Side-chain swaps in a minibinder against isochorismatase hydrolase

The target was isochorismatase hydrolase, with this sequence: MSLVADPLKQILSPLKMAQLHNNNSAILIVDMQYLDAHPEYGLIQIAKQHGIDTKYYEDRLKVAIKNIQLLLKACRENGLEVIYCTIESMTKDGRDRSKEHKKANLHASPNSKEGEVIEELRPMHDEMVFKKTCSGVFNGSNIDQKLRNLKIDNLIITGVLTNQCVDTAVRDAADRGYDVVLVTDACAAFHESLHQASVEILEGIYCCVESTKKVVDHIYQINR

The starting binder was an 88-residue miniprotein: SEDEDFATLQENTLTLAEARIDRLASLDGDDDDDDDDREAALDVLRSARDDVRGVTGGDLDELYDKMDGYFDAYDDIDDAFFDALRSN

Backbone model:
């Protein structure tokens, strides 16, 4: 089934990718942790236990990981802030998790492997990691305070799942006044239709949508 | 599709590789030793980029391997790249 274009976009000016200067721009890597982003852990194992076919997500995840590796190298070389968020409970039994994470039996306990960012995308020393027990990083952490103190106006958003934690981050950032670029080939969801539905809803209203290539090219052009 | 993934990943990797190569190539060293270090780093990066470019036939497994090779080369040059920048 093809998506129907949002008719209200006719009355909006097209969003352009903001000028991603290194003194006011950050990349946010959403939930690229063993819990959500590794076939031997958490979400993928839970999905398999429920008879859900995970092959599409696993394939998209491999692509997203490679593109995020490229984006991280571009951002680090050009001095953009690199920021992660992860799901990890403060309590051992996870009683501080959201209702949905409790229902899904989705849990990364304190200092667990599941709470770690995957090895391929490992944070460098002194890069911030914001832990949350819900989908939305802005609702579940103090990221907004830190971004304001850093004078960050522009966010490059990547990670998983496109239609859940990523989608929430995009909407919340936009409503707080950040300029958002969503890098859709660096995001993944369990089905293409879910991925495309979020992208269609978000684009032009909450963010601009760009490829890894366009973002890398822009970062190098702007931050000579 | 796997063919689209192959093309996209190869193009994205070459985009990053060309950008880093161009930036390193635009630097001038303070002396001949700095120029030799820069050219050695460029040779490594160009070789790794050429390996990525040389993957054909939509072989994602081979492309992933060559991308990892480029990431390793990128990381190995990082300290040398900073030294070349300080020499300017």
């Amino acid at each position: 089934m093809s998506l129907v274009a949002d008719p209200l976009k006719q009355i909006l000016s097209p969003l352009k990718m903001a000028q991603l200067h290194n003194n006011n721009s950050a990349i946010l890597i959403v939930d690229m942790q063993y819990l959500d982003a590794h076939p031997e852990y958490g979400l993928i194992q839970i999905a398999k236990q429920h008879g859900i076919d995970t092959k599409y997500y696993e394939d998209r995840l491999k692509v997203a990981i490679k593109n995020i590796q490229l984006l991280l190298k571009a951002c680090r070389e050009n001095g953009l802030e690199v920021i992660y968020c992860t799901i990890e409970s403060m309590t051992k039994d996870g009683r501080d998790r959201s209702k949905e994470h409790k229902k899904a039996n989705l849990h990364a306990s304190p200092n667990s492997k599941e709470g770690e960012v995957i090895e391929e995308l490992r944070p460098m020393h002194d890069e911030m990691v914001f832990k949350k027990t819900c989908s939305g990083v802005f609702n579940g952490s103090n990221i907004d305070q830190k971004l304001r103190n850093l004078k960050i106006d522009n966010l490059i958003i990547t990670g998983v799942l496109t239609n859940q934690c990523v989608d929430t981050a995009v909407r919340d950032a936009a409503d707080r006044g950040y300029d958002v670029v969503l890098v859709t080939d660096a995001c993944a969801a369990f089905h293409e239709s879910l991925h495309q539905a979020s992208v269609e809803i978000l684009e032009g209203i909450y963010c601009c949508v760009e490829s890894t290539k366009k973002v890398v090219d822009h970062i190098y052009q702007i931050n000579r | 599709s796997e063919d689209e993934d192959f093309a996209t990943l190869q193009e994205n990797t070459l985009t990053l590789a060309e950008a880093r190569i161009d930036r390193l190539a635009s630097l001038d060293g303070d002396d001949d030793d700095d120029d030799d270090d820069r050219e050695a780093a460029l040779d490594v990066l160009r070789s790794a980029r050429d390996d990525v470019r040389g993957v054909t036939g939509g072989d994602l497994d081979e492309l992933y391997d060559k991308m990892d090779g480029y990431f390793d080369a990128y990381d190995d040059i990082d300290d040398a790249f900073f030294d070349a920048l300080r020499s300017n």

All structures and effects on binding described here were computed, and none was tested by experiment.

Step 1. The first swap put tyrosine in place of Thr8, a helix 1 residue that only grazed the target's Asp185. With the starting design as the baseline, it lowered predicted affinity sharply. The variant could not be placed on the target with confidence. A lightly used position need not have spare room, and the large ring may have crowded the interface.

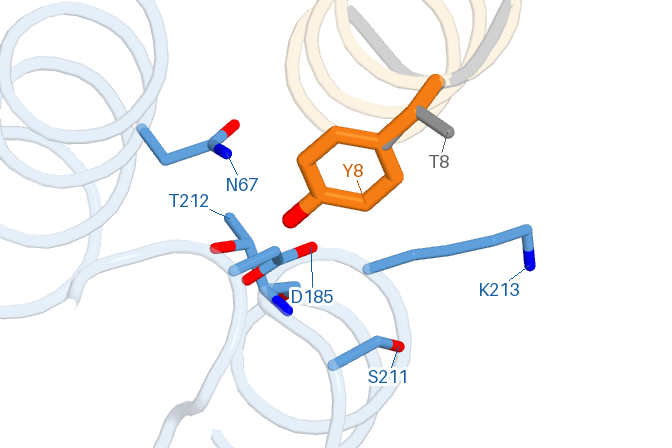
Tyrosine (orange) in place of Thr8 (gray), overlaid on the earlier pose, with target residues including Asn67, Asp185 and Lys213 in blue. The close-ups each come from a single predicted structure, whose polar contacts are dashed; the discussion ignores those that don't recur across predictions.

Step 2. Tryptophan went in place of Phe71, which lay on helix 3 against the target's Gln69, Leu70 and Lys73. Given this swap, the binder was expected to bind much worse. No reliable pose emerged. Both side chains are aromatic, but the larger indole may have fitted poorly in the space the phenyl ring had occupied.

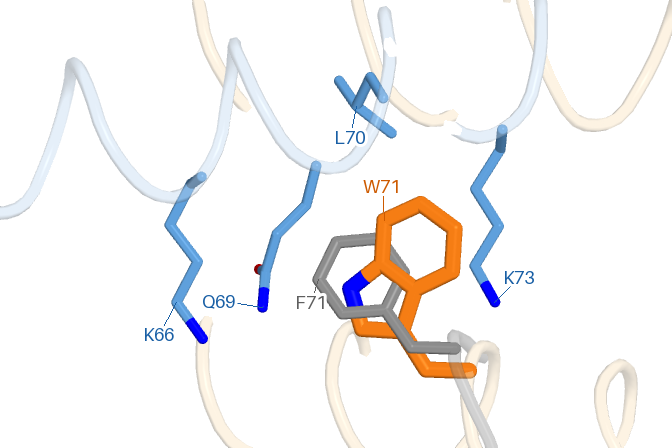
Tryptophan in place of Phe71, with the target's Lys66, Gln69, Leu70 and Lys73.

Step 3. Alanine was tried in place of Leu16, which reached from helix 1 to the target's Leu70, Lys73, Ala74, Val216 and Tyr220. The predicted interface was far worse than that of the running best, and its geometry was uncertain. A methyl group probably left too much of this largely nonpolar patch unfilled.

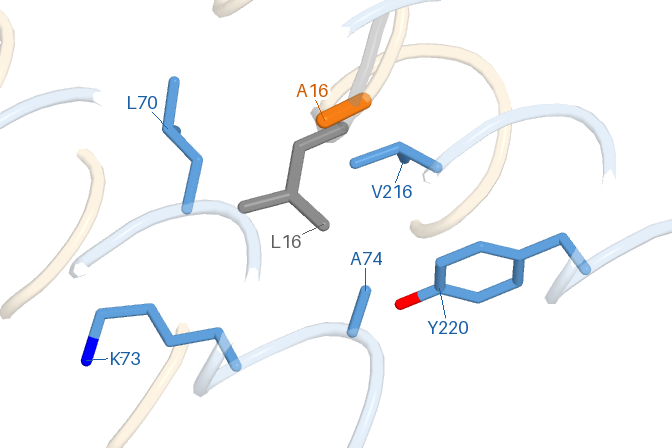
Alanine in place of Leu16, overlaid on the earlier pose near the target's Leu70, Ala74, Val216 and Tyr220.

Step 4. Serine went in place of Asn12 and proline in place of Phe71. The asparagine had hydrogen-bonded to the target's Asn67 and Asp185 and rested on Thr212 and Lys213, while the phenylalanine covered Gln69, Leu70 and Lys73. Against the running best, the pair greatly lowered computed affinity, leaving no dependable pose. Serine has a shorter reach and proline disrupts helices, so either could have been responsible.

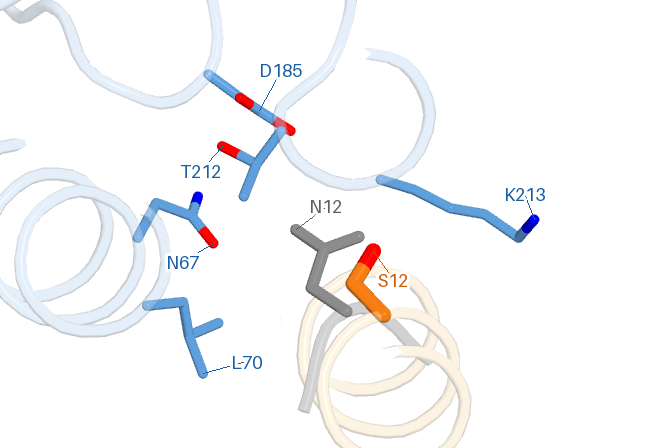
Serine in place of Asn12, overlaid on the earlier pose near the target's Asn67, Asp185, Thr212 and Lys213.

Step 5. Helix 1 received alanine in place of Leu9 and glutamine in place of Arg23. The leucine had touched the target's Val63. The arginine had lain against Tyr220 and hydrogen-bonded to Asn78 and the backbones of Tyr220 and Asn223. So changed, the binder was predicted to bind much worse, with no settled position on the target. Shortening both side chains may have loosened the helix at two distant points.

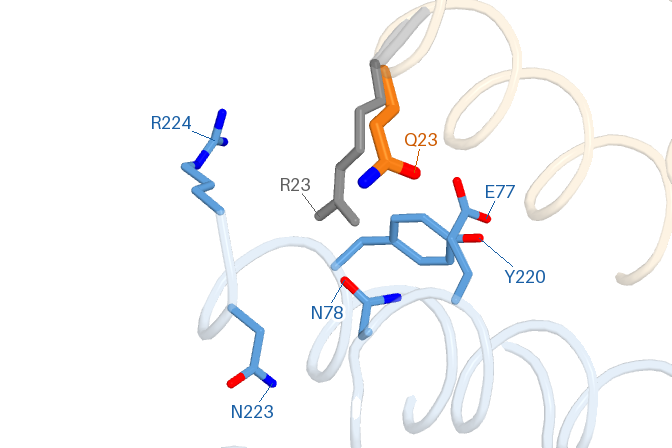
Glutamine in place of Arg23, overlaid on the earlier pose near the target's Asn78, Tyr220 and Asn223.

Step 6. This step combined tyrosine in place of Arg20, which had a salt bridge to the target's Glu77, with tryptophan in place of Tyr64, which lay on helix 3 against the target's Lys62 and Lys66. The modelled interface was far poorer than that of the running best. Trp64 kept both lysine contacts, while Tyr20 touched Glu77 without a polar bond. That loss may have mattered, as may the added bulk at either site.

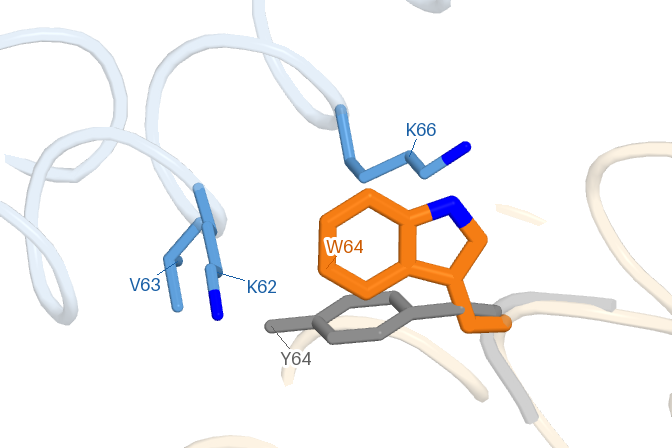
Tryptophan in place of Tyr64, with the target's Lys62, Val63 and Lys66.

Step 7. Threonine went in place of Ala19, a helix 1 residue touching the target's Tyr220, and tyrosine in place of Phe71, the ring over Gln69, Leu70 and Lys73. Relative to the running best, predicted affinity fell steeply, and the docking became uncertain. Threonine is a poor helix former, and tyrosine's hydroxyl is costly to bury without a partner, but their effects could not be separated.

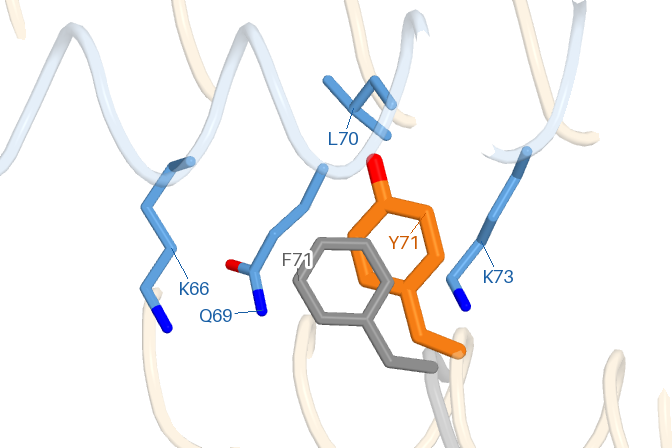
Tyrosine in place of Phe71, overlaid on the earlier pose near the target's Gln69, Leu70 and Lys73.

Step 8. Serine was put in place of Glu11, which rested against the target's Lys213. With this swap the binder was expected to bind worse. Ser11 hardly reached the lysine, although the binder's Asn12 gained a hydrogen bond to its backbone and Thr15 also bonded to it. These gains apparently did not make up for losing a long, acidic side chain beside a positive charge.

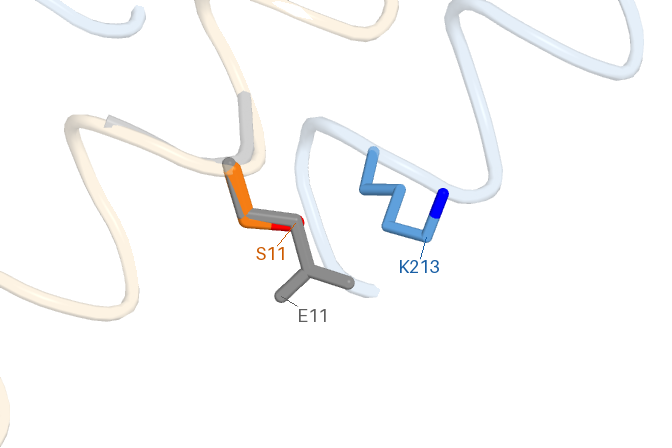
Serine in place of Glu11, with the target's Lys213.

Step 9. Tyrosine went in place of Asp75, the helix 3 residue that formed a salt bridge with the target's Lys73. The computed interface was much worse than that of the running best, and no trustworthy pose was found. A bulky neutral ring was probably a poor substitute for a carboxylate facing lysine.

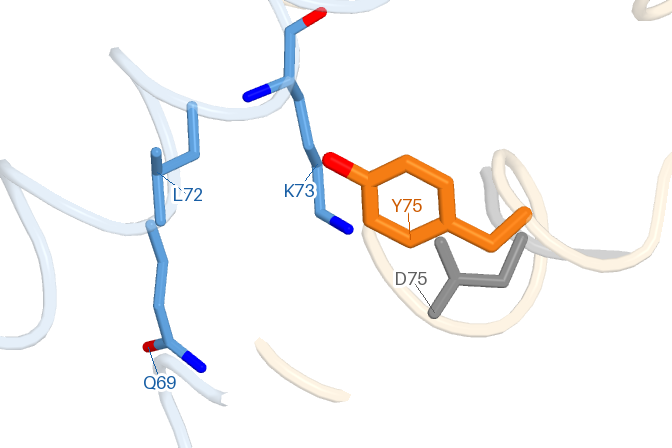
Tyrosine in place of Asp75, overlaid on the earlier pose near the target's Gln69, Leu72 and Lys73.

Step 10. Helix 3 received glutamate in place of Asp68, the salt-bridge partner of the target's Lys66, and threonine in place of Phe71, which covered Gln69, Leu70 and Lys73. Together they took predicted affinity far below that of the running best, with no clear binding pose. Glutamate preserved the charge, so losing the ring seemed the likelier cause, though neither swap was tried alone.

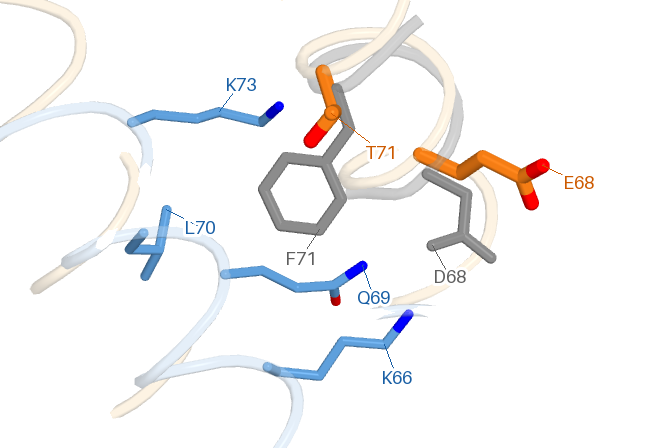
Threonine in place of Phe71 and glutamate in place of Asp68, overlaid on the earlier pose near the target's Lys66, Leu70 and Lys73.

Step 11. Glutamate was tried in place of Asp5, which sat early in helix 1, paired with the target's Arg60 and touched Val63. Given this swap, the binder was predicted to bind much worse and could not be docked reliably. The contacts did not explain so large an effect from one added methylene, though the salt bridge may have required aspartate's shorter reach.

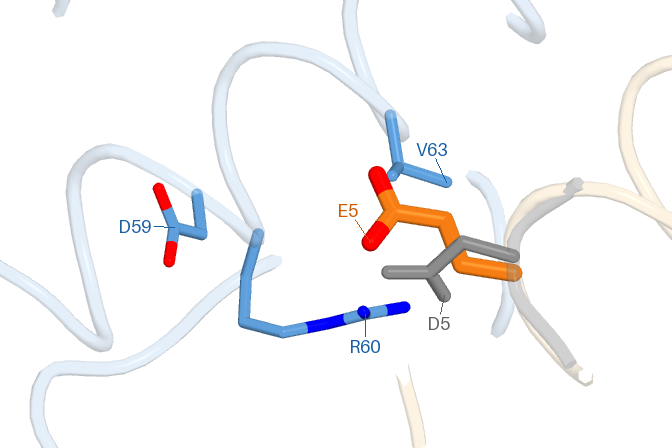
Glutamate in place of Asp5, overlaid on the earlier pose near the target's Asp59, Arg60 and Val63.

Step 12. Threonine went in place of Leu16 and glutamate in place of Phe71. Both original residues had touched the target's Leu70 and Lys73, with the leucine extending to Ala74, Val216 and Tyr220. The predicted interface fell far short of the running best, and its arrangement was unresolved. Smaller, more polar side chains presumably covered the nonpolar surface around Leu70 poorly.

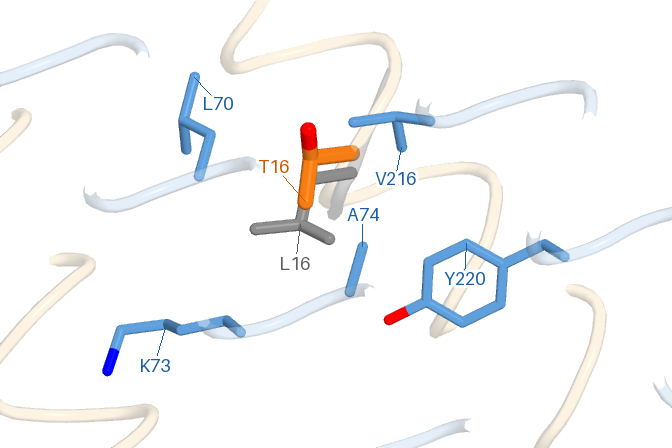
Threonine in place of Leu16, with the target's Leu70, Lys73, Ala74, Val216 and Tyr220.

Step 13. Histidine went in place of Ala19, which touched the target's Tyr220, and leucine in place of Tyr74, which lay on helix 3 against Lys73 and hydrogen-bonded to its backbone and to Glu77. With the running best as the baseline, the pair raised predicted affinity, and both swaps were carried forward. His19 kept the Tyr220 contact and also packed against and hydrogen-bonded to Asp217. Leu74 retained only the packing on Lys73. The binder's Thr15 lost touch with Val216, and its Phe71 with Lys73. Histidine's reach to an acidic partner plausibly outweighed these losses, although leucine may also have helped.

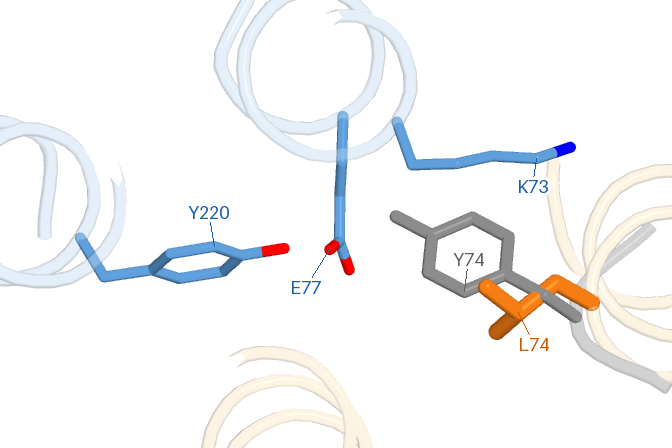
Leucine in place of Tyr74, with the target's Lys73, Glu77 and Tyr220.

Step 14. Glycine went in place of His19, which engaged the target's Asp217 and Tyr220, and alanine in place of Asp83, a helix 4 residue without lasting target contact. So altered, the binder was expected to bind much worse than the running best. Neither new residue held a steady contact. Glycine was the likelier cause, since it removed an interface side chain and tends to destabilize helices, but an indirect effect of Ala83 remained possible.

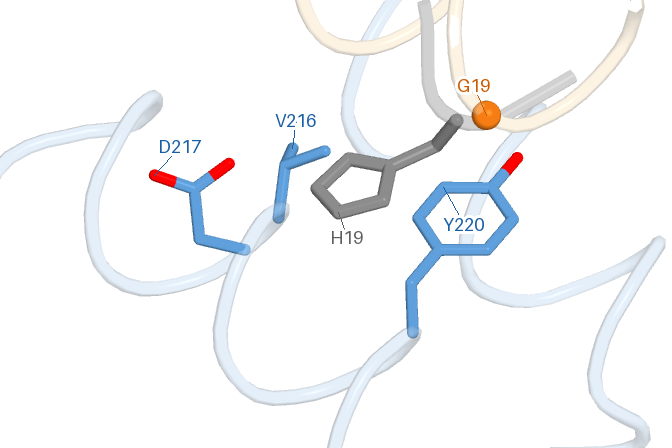
Glycine in place of His19, with the target's Val216, Asp217 and Tyr220.

Step 15. Isoleucine alone was tried in place of His19, the partner of the target's Asp217 and Tyr220. The modelled interface was worse than that of the running best. Ile19 still touched Tyr220 but no longer Asp217, while the binder's Thr13 lost contact with Leu70 and its Leu16 with Ala74. This suggested that histidine offered more than bulk, its flat polar ring suiting both target residues.

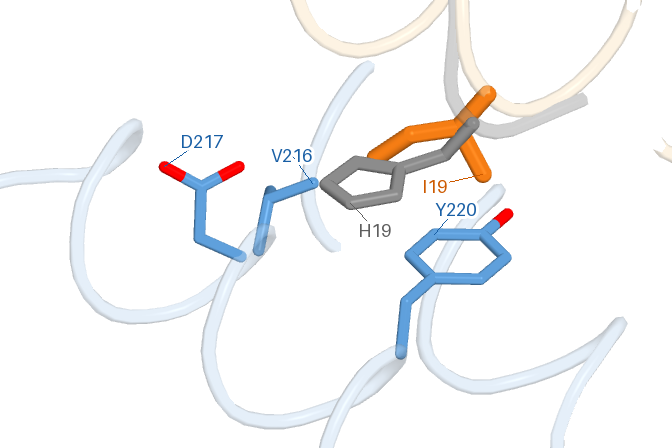
Isoleucine in place of His19, with the target's Val216, Asp217 and Tyr220.

Step 16. Aspartate went in place of Glu11, which lay against the target's Lys213, and threonine in place of Asn12, which hydrogen-bonded to Asn67 and touched Thr212. Compared with the running best, the pair lowered predicted affinity. Asp11 stayed on Lys213, while Thr12 packed against Leu70, Lys213 and Val216 without the Asn67 bond. Other contacts shifted too: the binder's Leu9 moved from Val63 to Lys66, and His19 lost its bond to Asp217. New packing, including some from helix 3, apparently did not repay the lost hydrogen bonds.

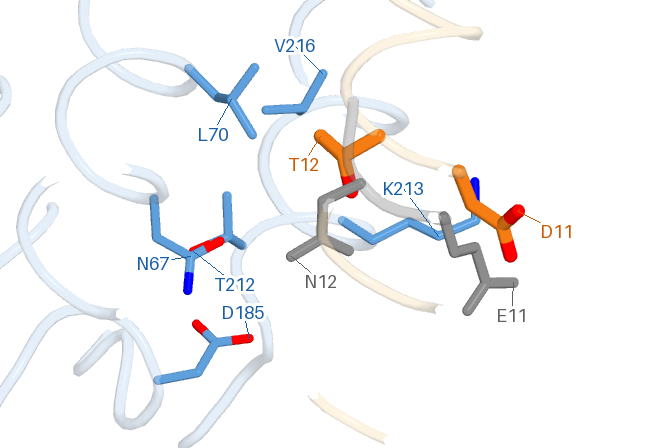
Threonine in place of Asn12 and aspartate in place of Glu11, with the target's Asn67, Leu70, Lys213 and Val216.

Step 17. Lysine went in place of Arg20, the salt-bridge partner of the target's Glu77, and glutamate in place of Asp78, a binder loop residue that only brushed Lys73. With these swaps the binder was predicted to bind about as well as the running best, and neither was kept. Lys20 maintained the salt bridge, packed against Lys73 and bonded to its backbone, while the binder's Glu78 formed a salt bridge with Lys73. Such polar contacts may add little because they must compete with water.

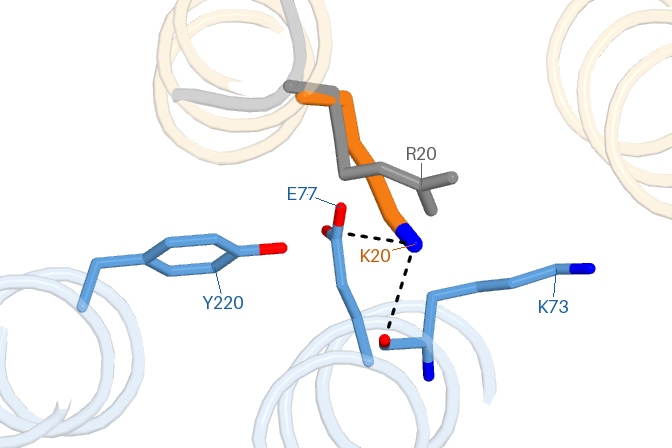
Lysine in place of Arg20, with the target's Lys73, Glu77 and Tyr220.

Step 18. Glutamine was put in place of Arg20, which packed against the target's Glu77 and paired with its charge. The predicted interface was better than that of the running best, and the swap was kept. Gln20 still lay against Glu77, now with a hydrogen bond instead of a salt bridge. The binder's Leu85 and Arg86 also came into contact with Glu77, and its Met67 with Leu70. The shorter side chain may have let helix 4 approach while preserving a polar bond.

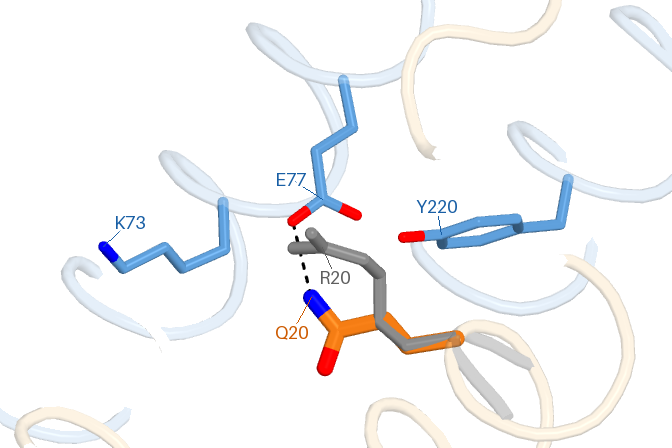
Glutamine in place of Arg20, with the target's Lys73, Glu77 and Tyr220.

The best design overall carried histidine in place of Ala19, glutamine in place of Arg20 and leucine in place of Tyr74. It had a confidently modelled interface and was predicted to bind far better than the starting design.

Its sequence was: SEDEDFATLQENTLTLAEHQIDRLASLDGDDDDDDDDREAALDVLRSARDDVRGVTGGDLDELYDKMDGYFDALDDIDDAFFDALRSN

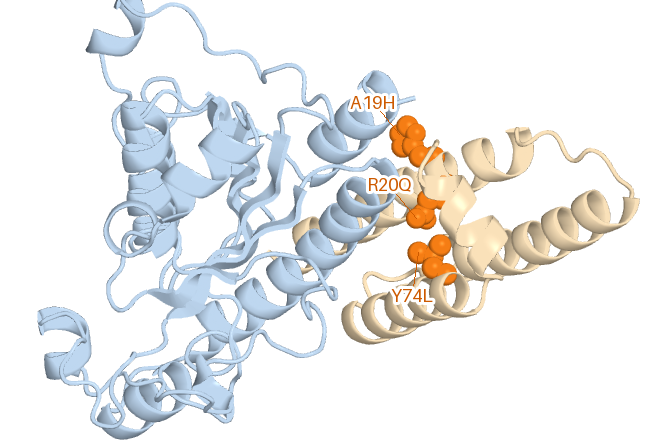
The final complex, with the target in pale blue, the binder in pale orange and the changed side chains as orange spheres.

The predictions favored a nonpolar center on the target's Leu70, covered by the binder's Leu16 and Phe71, with the leucine extending to Val216 and Tyr220. Around it, they favored retaining the binder's acids near basic target residues: Asp5 at Arg60, Glu11 at Lys213, Asp68 at Lys66 and Asp75 at Lys73.

Along helix 1, the preferred polar side chains were Asn12 toward the target's Asn67, His19 toward Asp217 and Tyr220, Gln20 toward Glu77, and Arg23 toward Asn78. On helix 3, Tyr64 lay across Lys62 and Lys66, and leucine sufficed at position 74 beside Lys73. The evidence for positions 12, 23, 64, 68 and 74 came only from paired swaps and was less certain.

The predictions argued against shrinking Leu16, replacing Phe71, putting tyrosine at position 8 or 75, shortening Glu11, lengthening Asp5 or giving up the polar ring of His19. Extra salt bridges did not guarantee better predicted binding, and beside the target's Glu77 a neutral amide was favored over arginine.